# Edits to an antibody Fv against aspartate 1-decarboxylase

The target was aspartate 1-decarboxylase: MLRAFLRSKIHRATVTHVDVEYEGSLSLDEDLMTAAGLWPFERIDVWNVSNGERFSTYIIRGEKGSRQVGVYGAAGRKVKVGDIIIIAAYAYLEDDEVEFFTPKIVLMEEGNRIGRVK

The starting Fv, with its heavy chain (HC) and light chain (LC) each numbered sequentially: VH: EVQLVESGGGLVQPGRSLRLSCAASGFTFSDYAMHWARQVPGKGLEWVSGINPNGGIKEYADSVKGRFAMSRDNAKNSLYLEMNSLRTEDTALYYCAKDLIKSIPYGFHAMDVWGQGTTVTVSS VL: DIQMTQSPSSLSASVGDRVTITCRASQSVLDYLSWYQQKPGKAPKLLINSATSLQSGVPPWFSGSGSGTDFTLTISSLQPEDFATYYCQQYLFKGDTFGQGTKVEIK

Predicted complex (target, then binder):
């Protein structure tokens, strides 16, 4: 039996760009993707701490070192620039994988600097 | 000038406990994360533990997790390491160190100021 | 866990030599890497943080380069006071990890 488990979370990133006219996606600074172990086109859930909205989308690779978090397309109606969000990705695990599985947690600081990877 | 002075080292038998202290001066202690590191004579450096500015977040090296407890008293500018269930492999010179970066809640960074260390010897 | 591997473990050099020391991380640590110098009987001294940023008071013949998994400390012209042991350390991931050290000795 496969069960869904949190695999990666970016905690309290700041939205830097929004454009509802672009094709829907969430663009992440490549350094954030590397730290979180996230891949282009990977499905993510997003929780907006600032307004309570929730949505799912996929990742597009952003410019390395830019500290940018861009929300595009229909999802852009659920955020504003400056909003604080949580980005979560999940893995499907067999029962024998669960005991030794540890999610990767990226704790964000002001200006989208990475504070720590747990 | 920034100074860190460790104390509390000594000779102790395996299985016993020891408490290290570090007195800090010359900077606003409560603004900075603090670290313990250690070094076996003639060997390399090993990070032991870290504590954030308000004491709410603590991290430990796997080799000491569950046995050592780090704490701080910001009113006394003091850092502590309580070492329990000591083993012979814990024998080392123990350093107190200040984090480079002023006040952020989650992060640990480079260690820009170190004390001179206090020696802990765990031997029968 | 992150493994930090320094190379070489030791080297012999003469005053004026260019010395390079490498540090390799088992996975990307971005630029979250520091270099320390330690002389016998002394506490470590921070030389470089963020892979390339020279600390105040550190001589200009020290430099750091690299990002991701591969990092280099360069001493462009070795001075008598630079014979020491050098350590790298990553601080992105929990458990802050030192390399095993590189001893620079007089030839």
């Amino acid at each position: 039996m496969l069960r869904a488990f949190l695999r990666s979370k970016i905690h309290r990133a700041t939205v830097t760009h929004v454009d509802v006219e672009y094709e829907g996606s969430l663009s992440l600074d490549e350094d954030l993707m590397t730290a979180a172990g996230l891949w282009p086109f990977e499905r993510i859930d997003v929780w907006n701490v600032s307004n309570g909205e929730r949505f799912s989308t996929y990742i597009i690779r952003g410019e390395k070192g830019s500290r940018q978090v861009g929300v595009y397309g229909a999802a852009g109606r659920k955020v504003k620039v400056g909003d604080i969000i949580i980005i979560a990705a999940y893995a499907y695990l067999e029962d024998d994988e669960v005991e030794f599985f540890t999610p990767k947690i990226v704790l964000m600081e002001e200006g989208n600097r990475i504070g720590r990877v747990k | 000038e920034v100074q860190l002075v460790e104390s509390g080292g000594g000779l102790v038998q395996p299985g016993r406990s020891l408490r290290l202290s570090c007195a800090a001066s010359g900077f606003t202690f409560s603004d900075y994360a603090m670290h313990w590191a250690r070094q076996v004579p003639g060997k390399g450096l090993e990070w032991v533990s870290g504590i954030n500015p308000n004491g709410g977040i603590k991290e430990y090296a796997d080799s000491v997790k569950g046995r050592f407890a780090m704490s701080r008293d910001n009113a006394k500018n003091s850092l502590y390491l309580e070492m329990n269930s000591l083993r012979t492999e814990d024998t080392a010179l123990y350093y107190c160190a200040k984090d480079l970066i002023k006040s952020i809640p989650y992060g640990f960074h480079a260690m820009d100021v170190w004390g001179q260390g206090t020696t802990v010897t765990v031997s029968s | 866990d992150i493994q930090m591997t320094q190379s070489p473990s030791s080297l012999s050099a003469s005053v004026g030599d260019r010395v390079t020391i490498t540090c390799r991380a088992s996975q990307s640590v971005l630029d979250y890497l520091s270099w320390y110098q330690q002389k016998p009987g002394k506490a470590p001294k921070l030389l470089i943080n963020s892979a390339t940023s020279l600390q105040s008071g550190v001589p200009p013949w020290f430099s750091g380069s690299g990002s991701g998994t591969d990092f280099t400390l360069t001493i462009s012209s070795l001075q008598p006071e630079d014979f020491a042991t050098y350590y790298c350390q990553q601080y992105l991931f929990k458990g802050d990890t030192f390399g095993q050290g590189t001893k620079v000795e007089i030839k």

All structures and binding effects described here were predicted by computation, and none was measured in an experiment.

Step 1. LC aspartate 96, in CDR-L3, was changed to glycine. The aspartate had formed a salt bridge with target Arg116. The predicted affinity of the variant came out behind that of the starting design, which remained the template for further edits. The variant could not be placed reliably on the target. Glycine has no side chain to pair with the arginine, so the missing charge was the likely cost.

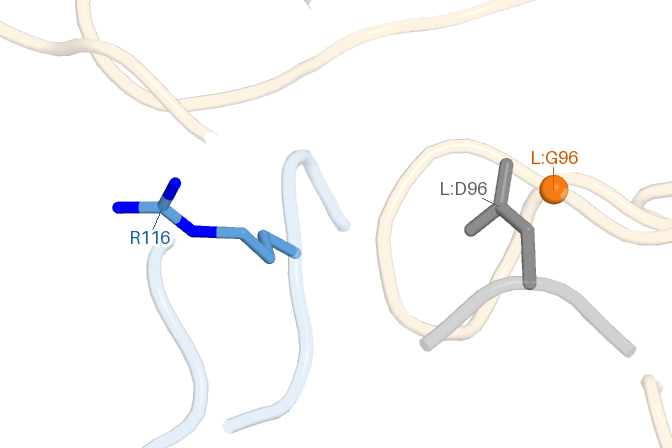
LC aspartate 96 to glycine beside target Arg116, with the old residue in gray, the new in orange and the target in blue. In every panel, a dashed line is a polar contact in that particular model; a bond that most other predictions lack is treated as absent in the text.

Step 2. LC tyrosine 32, in CDR-L1, was changed to phenylalanine. The tyrosine had rested against target Ile114 and hydrogen-bonded to its backbone. For this edit, predicted binding was lower, and the template was kept. No dependable pose emerged, but the two residues differ only by a hydroxyl, which suggested that the hydrogen bond mattered in addition to the ring.

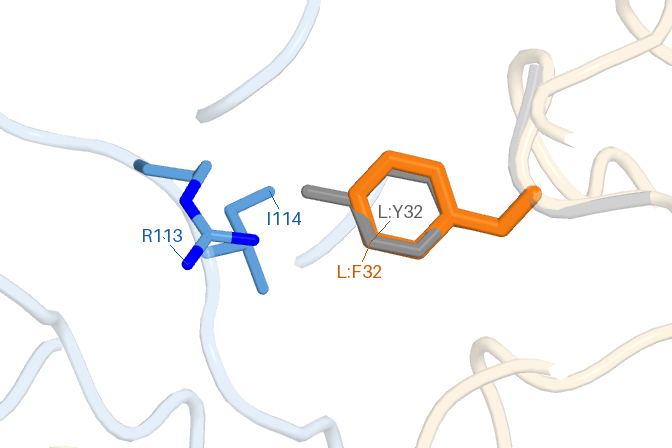
LC tyrosine 32 to phenylalanine, overlaid on the earlier pose, with target Arg113 and Ile114.

Step 3. LC aspartate 96, the salt-bridge partner of target Arg116, was changed to proline. With this edit, the modelled complex seemed more loosely bound, and the aspartate stayed. The new contacts were uncertain. Proline restricts a backbone whereas glycine frees it, so the simplest explanation for both results was the loss of the carboxylate.

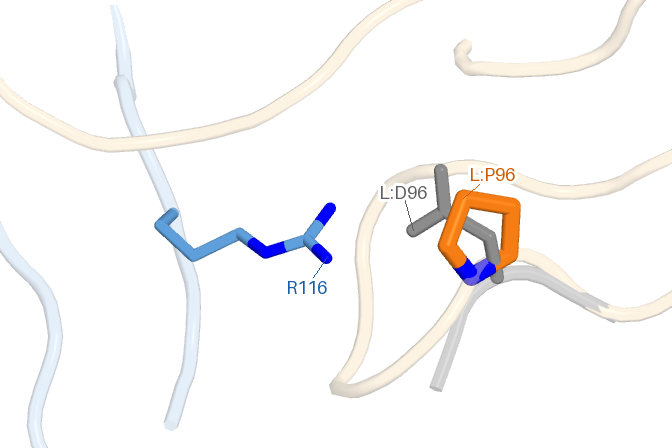
LC aspartate 96 to proline, overlaid on the earlier pose, with target Arg116.

Step 4. LC leucine 92, in CDR-L3, was changed to phenylalanine. The leucine had lain against target Ile114 and Val117, with a backbone-to-backbone hydrogen bond to the valine. The variant's predicted affinity fell behind the template's, and the edit was dropped. Its position on the target was unresolved. A larger, rigid ring may have fitted poorly where the two backbones ran so close together.

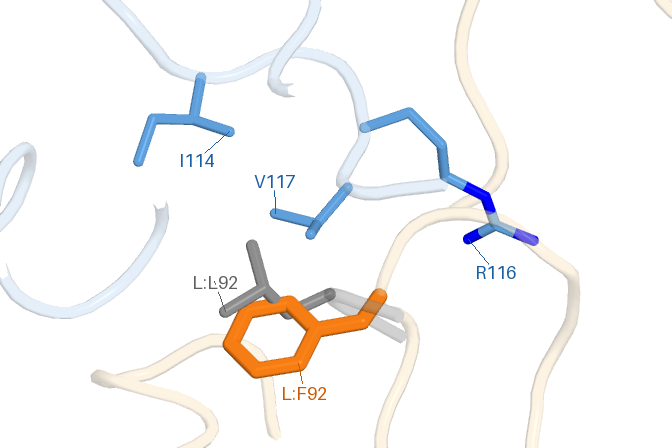
LC leucine 92 to phenylalanine, overlaid on the earlier pose, with target Ile114, Arg116 and Val117.

Step 5. LC leucine 30, in CDR-L1, was changed to phenylalanine. The leucine had touched Asp31 on a target helix. Computed binding was lower for this edit, so the template stood. The model gave no trustworthy arrangement of the complex. Since phenylalanine is also hydrophobic, its size or flat shape was the more plausible problem.

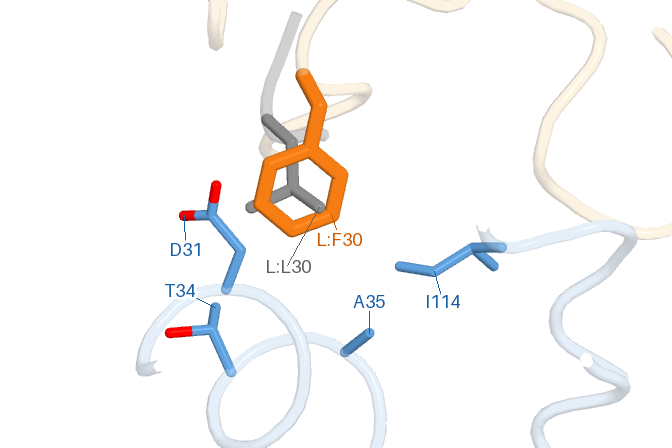
LC leucine 30 to phenylalanine, with target Asp31, Thr34, Ala35 and Ile114.

Step 6. HC leucine 100, in CDR-H3, was changed to aspartate. The leucine had made no consistent contact with the target. With this edit, the modelled complex seemed more tightly bound, and HC Asp100 entered the template. The aspartate made no consistent contact either, so the contacts did not explain the gain. An indirect effect on loop shape or charge was possible.

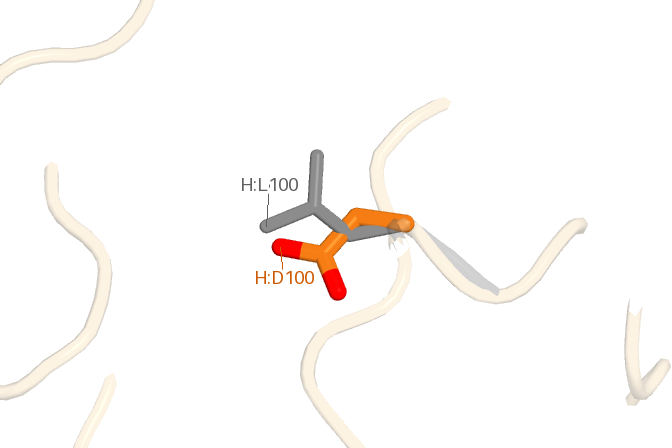
HC leucine 100 to aspartate, with the earlier binder overlaid on the variant's pose and no target residue near enough to draw.

Step 7. HC glutamate 59, in CDR-H2, was changed to tyrosine. The glutamate had formed a second salt bridge with target Arg116. Set against the template, the variant came out far behind in predicted affinity and was discarded. It had no reliable pose. A bulky, neutral ring cannot replace a negative charge, and together with the results at LC Asp96 this suggested that the arginine favored having both acidic partners.

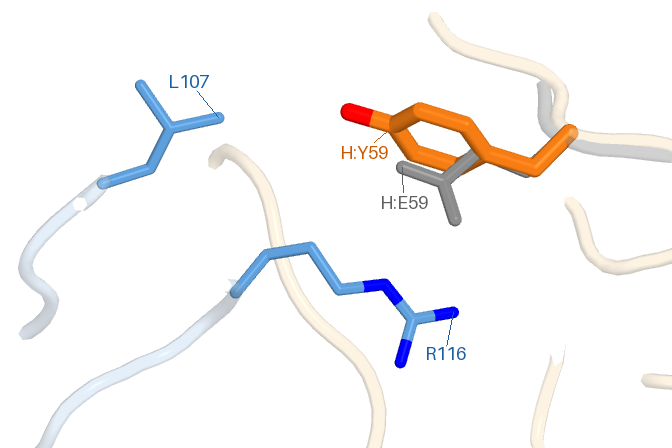
HC glutamate 59 to tyrosine, overlaid on the earlier pose, with target Leu107 and Arg116.

Step 8. LC leucine 30, which sat against target Asp31, was changed to asparagine. For this edit, predicted binding was much lower, and the leucine was retained. The new contacts could not be read with confidence. Asparagine is close to leucine in size but polar, which implied that the position needed nonpolar character as well as a suitable shape.

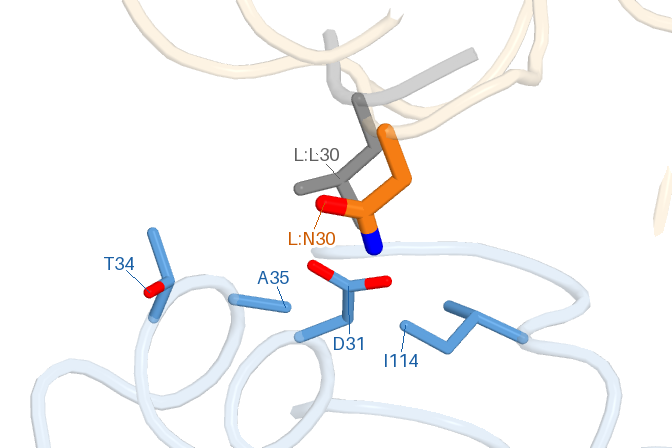
LC leucine 30 to asparagine, with target Asp31, Thr34, Ala35 and Ile114.

Step 9. LC leucine 30 was changed to tyrosine, again replacing the contact with target Asp31. The modelled complex seemed far more loosely bound, leaving the template unchanged. No convincing placement was found. Tyrosine probably combined the drawbacks seen earlier at this position, bringing both aromatic bulk and a polar group toward the helix.

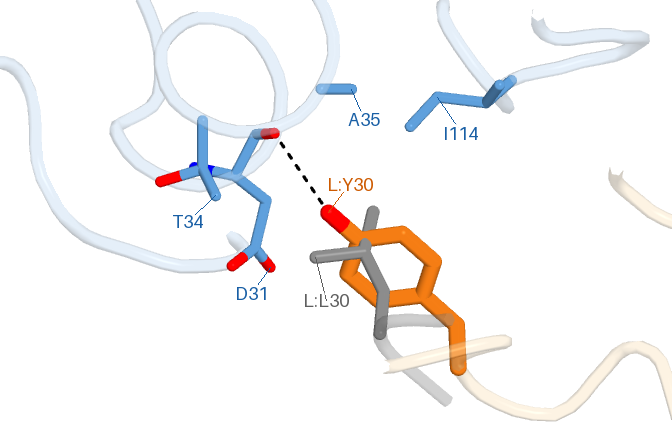
LC leucine 30 to tyrosine, with target Asp31, Thr34, Ala35 and Ile114.

Step 10. HC tyrosine 106, in CDR-H3, was changed to tryptophan. The tyrosine had leaned on target His11 and Leu107. The variant's predicted affinity trailed the template's, and the edit was not kept. Its binding geometry was uncertain. Being aromatic was apparently not enough, and the wider double ring may not have matched the surface that tyrosine covered.

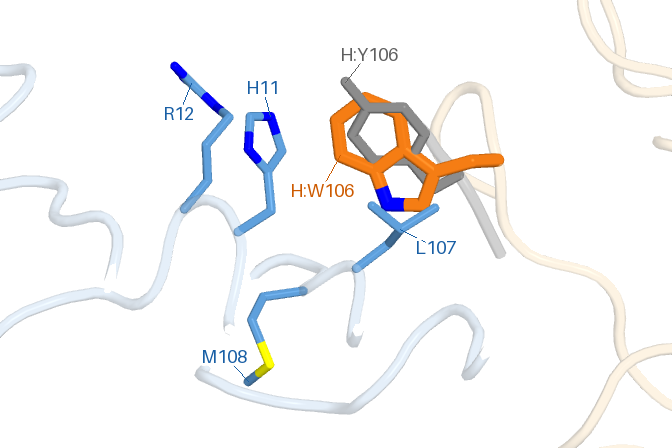
HC tyrosine 106 to tryptophan, with target His11, Arg12, Leu107 and Met108.

Step 11. LC tyrosine 32 was changed to glutamate. In this template the tyrosine lay against target Arg113 and Ile114 and hydrogen-bonded to the latter's backbone. Computed binding was much lower, so the tyrosine stayed. The model settled on no clear pose. Any attraction to the arginine seemingly failed to make up for losing the ring and its hydrogen-bond donor.

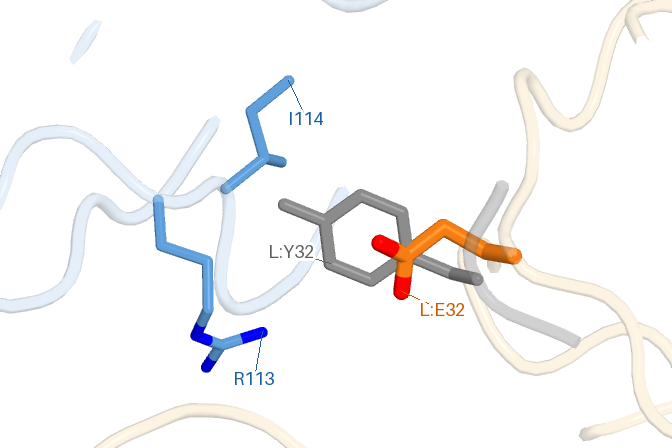
LC tyrosine 32 to glutamate, with target Arg113 and Ile114.

Step 12. LC leucine 30, next to target Asp31, was changed to lysine. With this edit, the predicted complex seemed far more loosely bound, and the template was kept. Lysine could in principle pair with the aspartate, but there was no dependable structure to show it. The leucine's contribution was probably close nonpolar packing, even though its neighbor was charged.

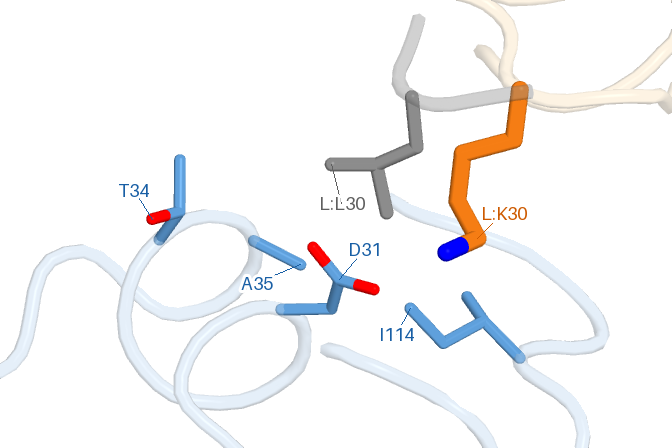
LC leucine 30 to lysine, with target Asp31, Thr34, Ala35 and Ile114.

Step 13. LC leucine 92 was changed to valine. The leucine had contacted target Ile114 and Val117 and shared a backbone hydrogen bond with the latter. In predicted affinity the variant came out far behind the template and was set aside. Its contacts were unresolved, but the shorter side chain may have failed to span the two hydrophobic residues. With phenylalanine also disfavored, the site appeared to select for leucine's size and shape.

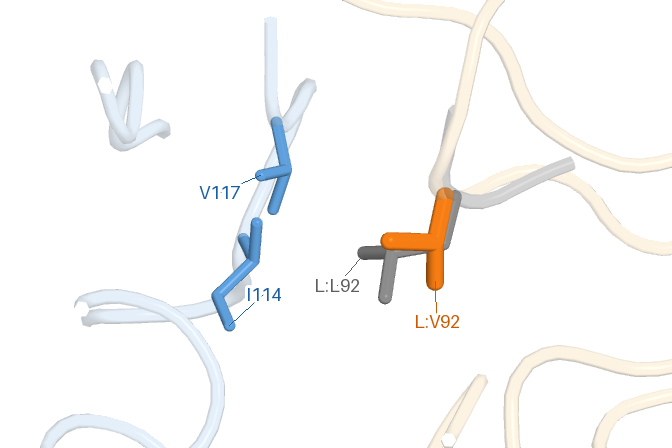
LC leucine 92 to valine, overlaid on the earlier pose, with target Ile114 and Val117.

Step 14. LC leucine 30, in contact with target Asp31, was changed to valine. For this edit, predicted binding was about steady, and the template kept its leucine. The valine still touched Asp31, while elsewhere a hydrogen bond from HC His109 to target Glu109 disappeared. A compact aliphatic side chain seemed sufficient here, which was consistent with the losses for aromatic, polar and charged replacements.

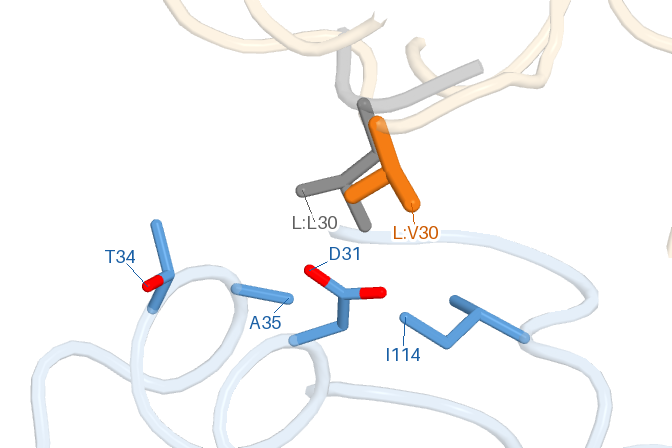
LC leucine 30 to valine, with target Asp31, Thr34, Ala35 and Ile114.

Step 15. HC proline 105, in CDR-H3, was changed to histidine. The proline had only grazed target Met108. With this edit, the modelled complex seemed far more tightly bound, and HC His105 joined the template. The histidine's backbone hydrogen-bonded to target Glu109. Neighboring HC Tyr106 gained both a backbone hydrogen bond and packing with that glutamate, while HC His109 lost its hydrogen bond to it. Proline lacks a backbone NH and constrains a loop, so replacing it probably supplied a donor and let the loop settle around the carboxylate. Whether the histidine side chain itself mattered was not established.

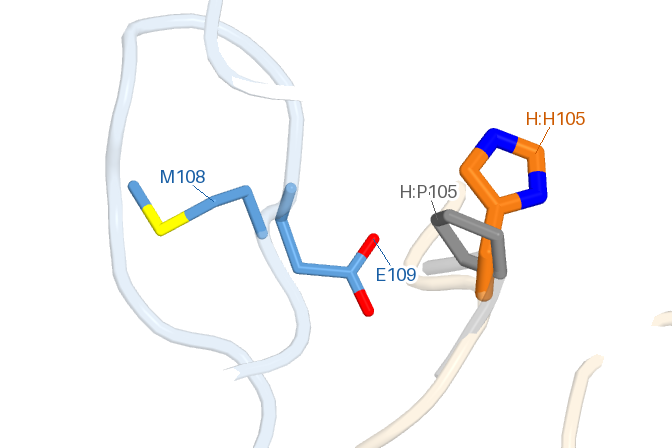
HC proline 105 to histidine, with target Met108 and Glu109.

Step 16. LC tyrosine 32 was changed to lysine. The tyrosine had kept its packing against target Arg113 and Ile114 and its bond to the Ile114 backbone. The variant's expected affinity fell far behind the template's, and the edit was dropped. No reliable pose was obtained. Repulsion from the arginine may have contributed, but glutamate had also fared badly, so the loss of the ring and hydroxyl was the likelier common cause.

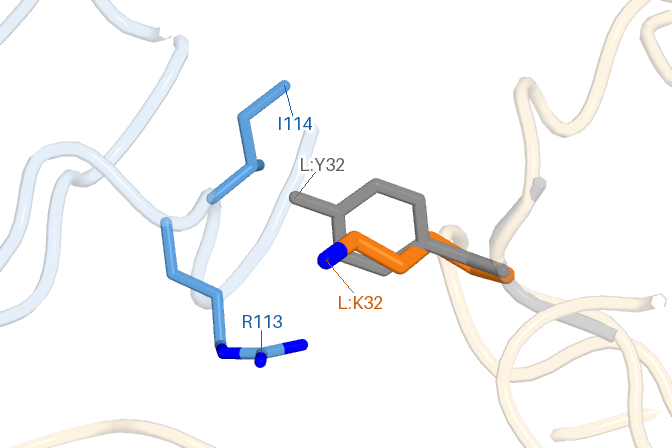
LC tyrosine 32 to lysine, overlaid on the earlier pose, with target Arg113 and Ile114.

Step 17. HC tyrosine 106 was changed to leucine. By now the tyrosine touched target His11, Arg12, Leu107 and Glu109, and its backbone hydrogen-bonded to Glu109. Predicted binding was much lower for this edit, and the template stood. Leucine preserved the backbone bond and the Leu107 contact but lost the rest of the packing. Taken with the tryptophan result, this suggested that tyrosine had the particular reach and shape to cover this patch.

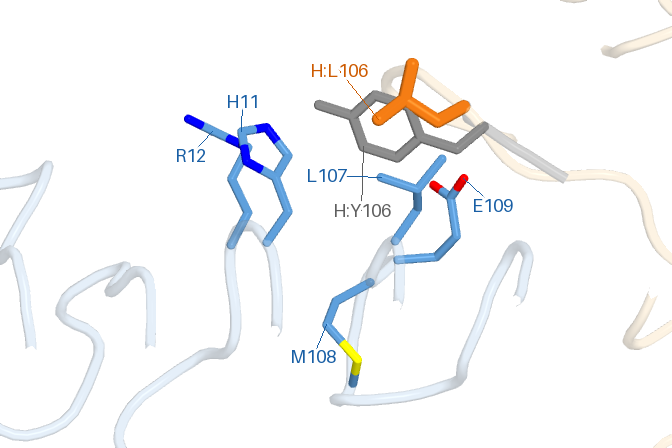
HC tyrosine 106 to leucine, with target His11, Arg12, Leu107, Met108 and Glu109.

The best design carried two edits, HC leucine 100 to aspartate and HC proline 105 to histidine. It was predicted to bind far better than the starting design, and its interface was modelled with moderate confidence.

Its sequence was: VH: EVQLVESGGGLVQPGRSLRLSCAASGFTFSDYAMHWARQVPGKGLEWVSGINPNGGIKEYADSVKGRFAMSRDNAKNSLYLEMNSLRTEDTALYYCAKDDIKSIHYGFHAMDVWGQGTTVTVSS VL: DIQMTQSPSSLSASVGDRVTITCRASQSVLDYLSWYQQKPGKAPKLLINSATSLQSGVPPWFSGSGSGTDFTLTISSLQPEDFATYYCQQYLFKGDTFGQGTKVEIK

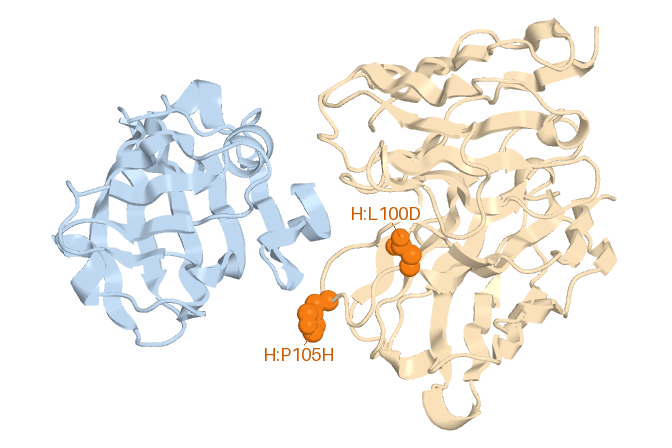
The whole final complex, with the target in pale blue, the binder in pale orange and the side chains of HC Asp100 and HC His105 as orange spheres.

The predictions favored a binder that engaged the target from Leu107 to Val117, with particular attention to two charged residues. Target Arg116 was best served by two acidic side chains, HC Glu59 and LC Asp96, and it also hydrogen-bonded to the backbones of LC Tyr91 and LC Phe93. Target Glu109 was best served by backbone hydrogen bonds from HC His105, Tyr106 and Gly107, which argued against proline at HC position 105. Aspartate was preferred to leucine at HC position 100, for reasons the contacts did not reveal.

Around these polar contacts, the predictions favored closely fitted side chains: tyrosine at HC position 106 across target His11, Arg12 and Leu107; tyrosine at LC position 32, with its hydroxyl on the backbone of target Ile114; leucine at LC position 92 against target Ile114 and Val117; and leucine or valine at LC position 30 against the target helix. They disfavored removing either acidic partner of the arginine, putting larger rings into the packing sites, shrinking LC Leu92 or HC Tyr106, and trading a packing residue for a charged one merely because the opposite charge lay nearby.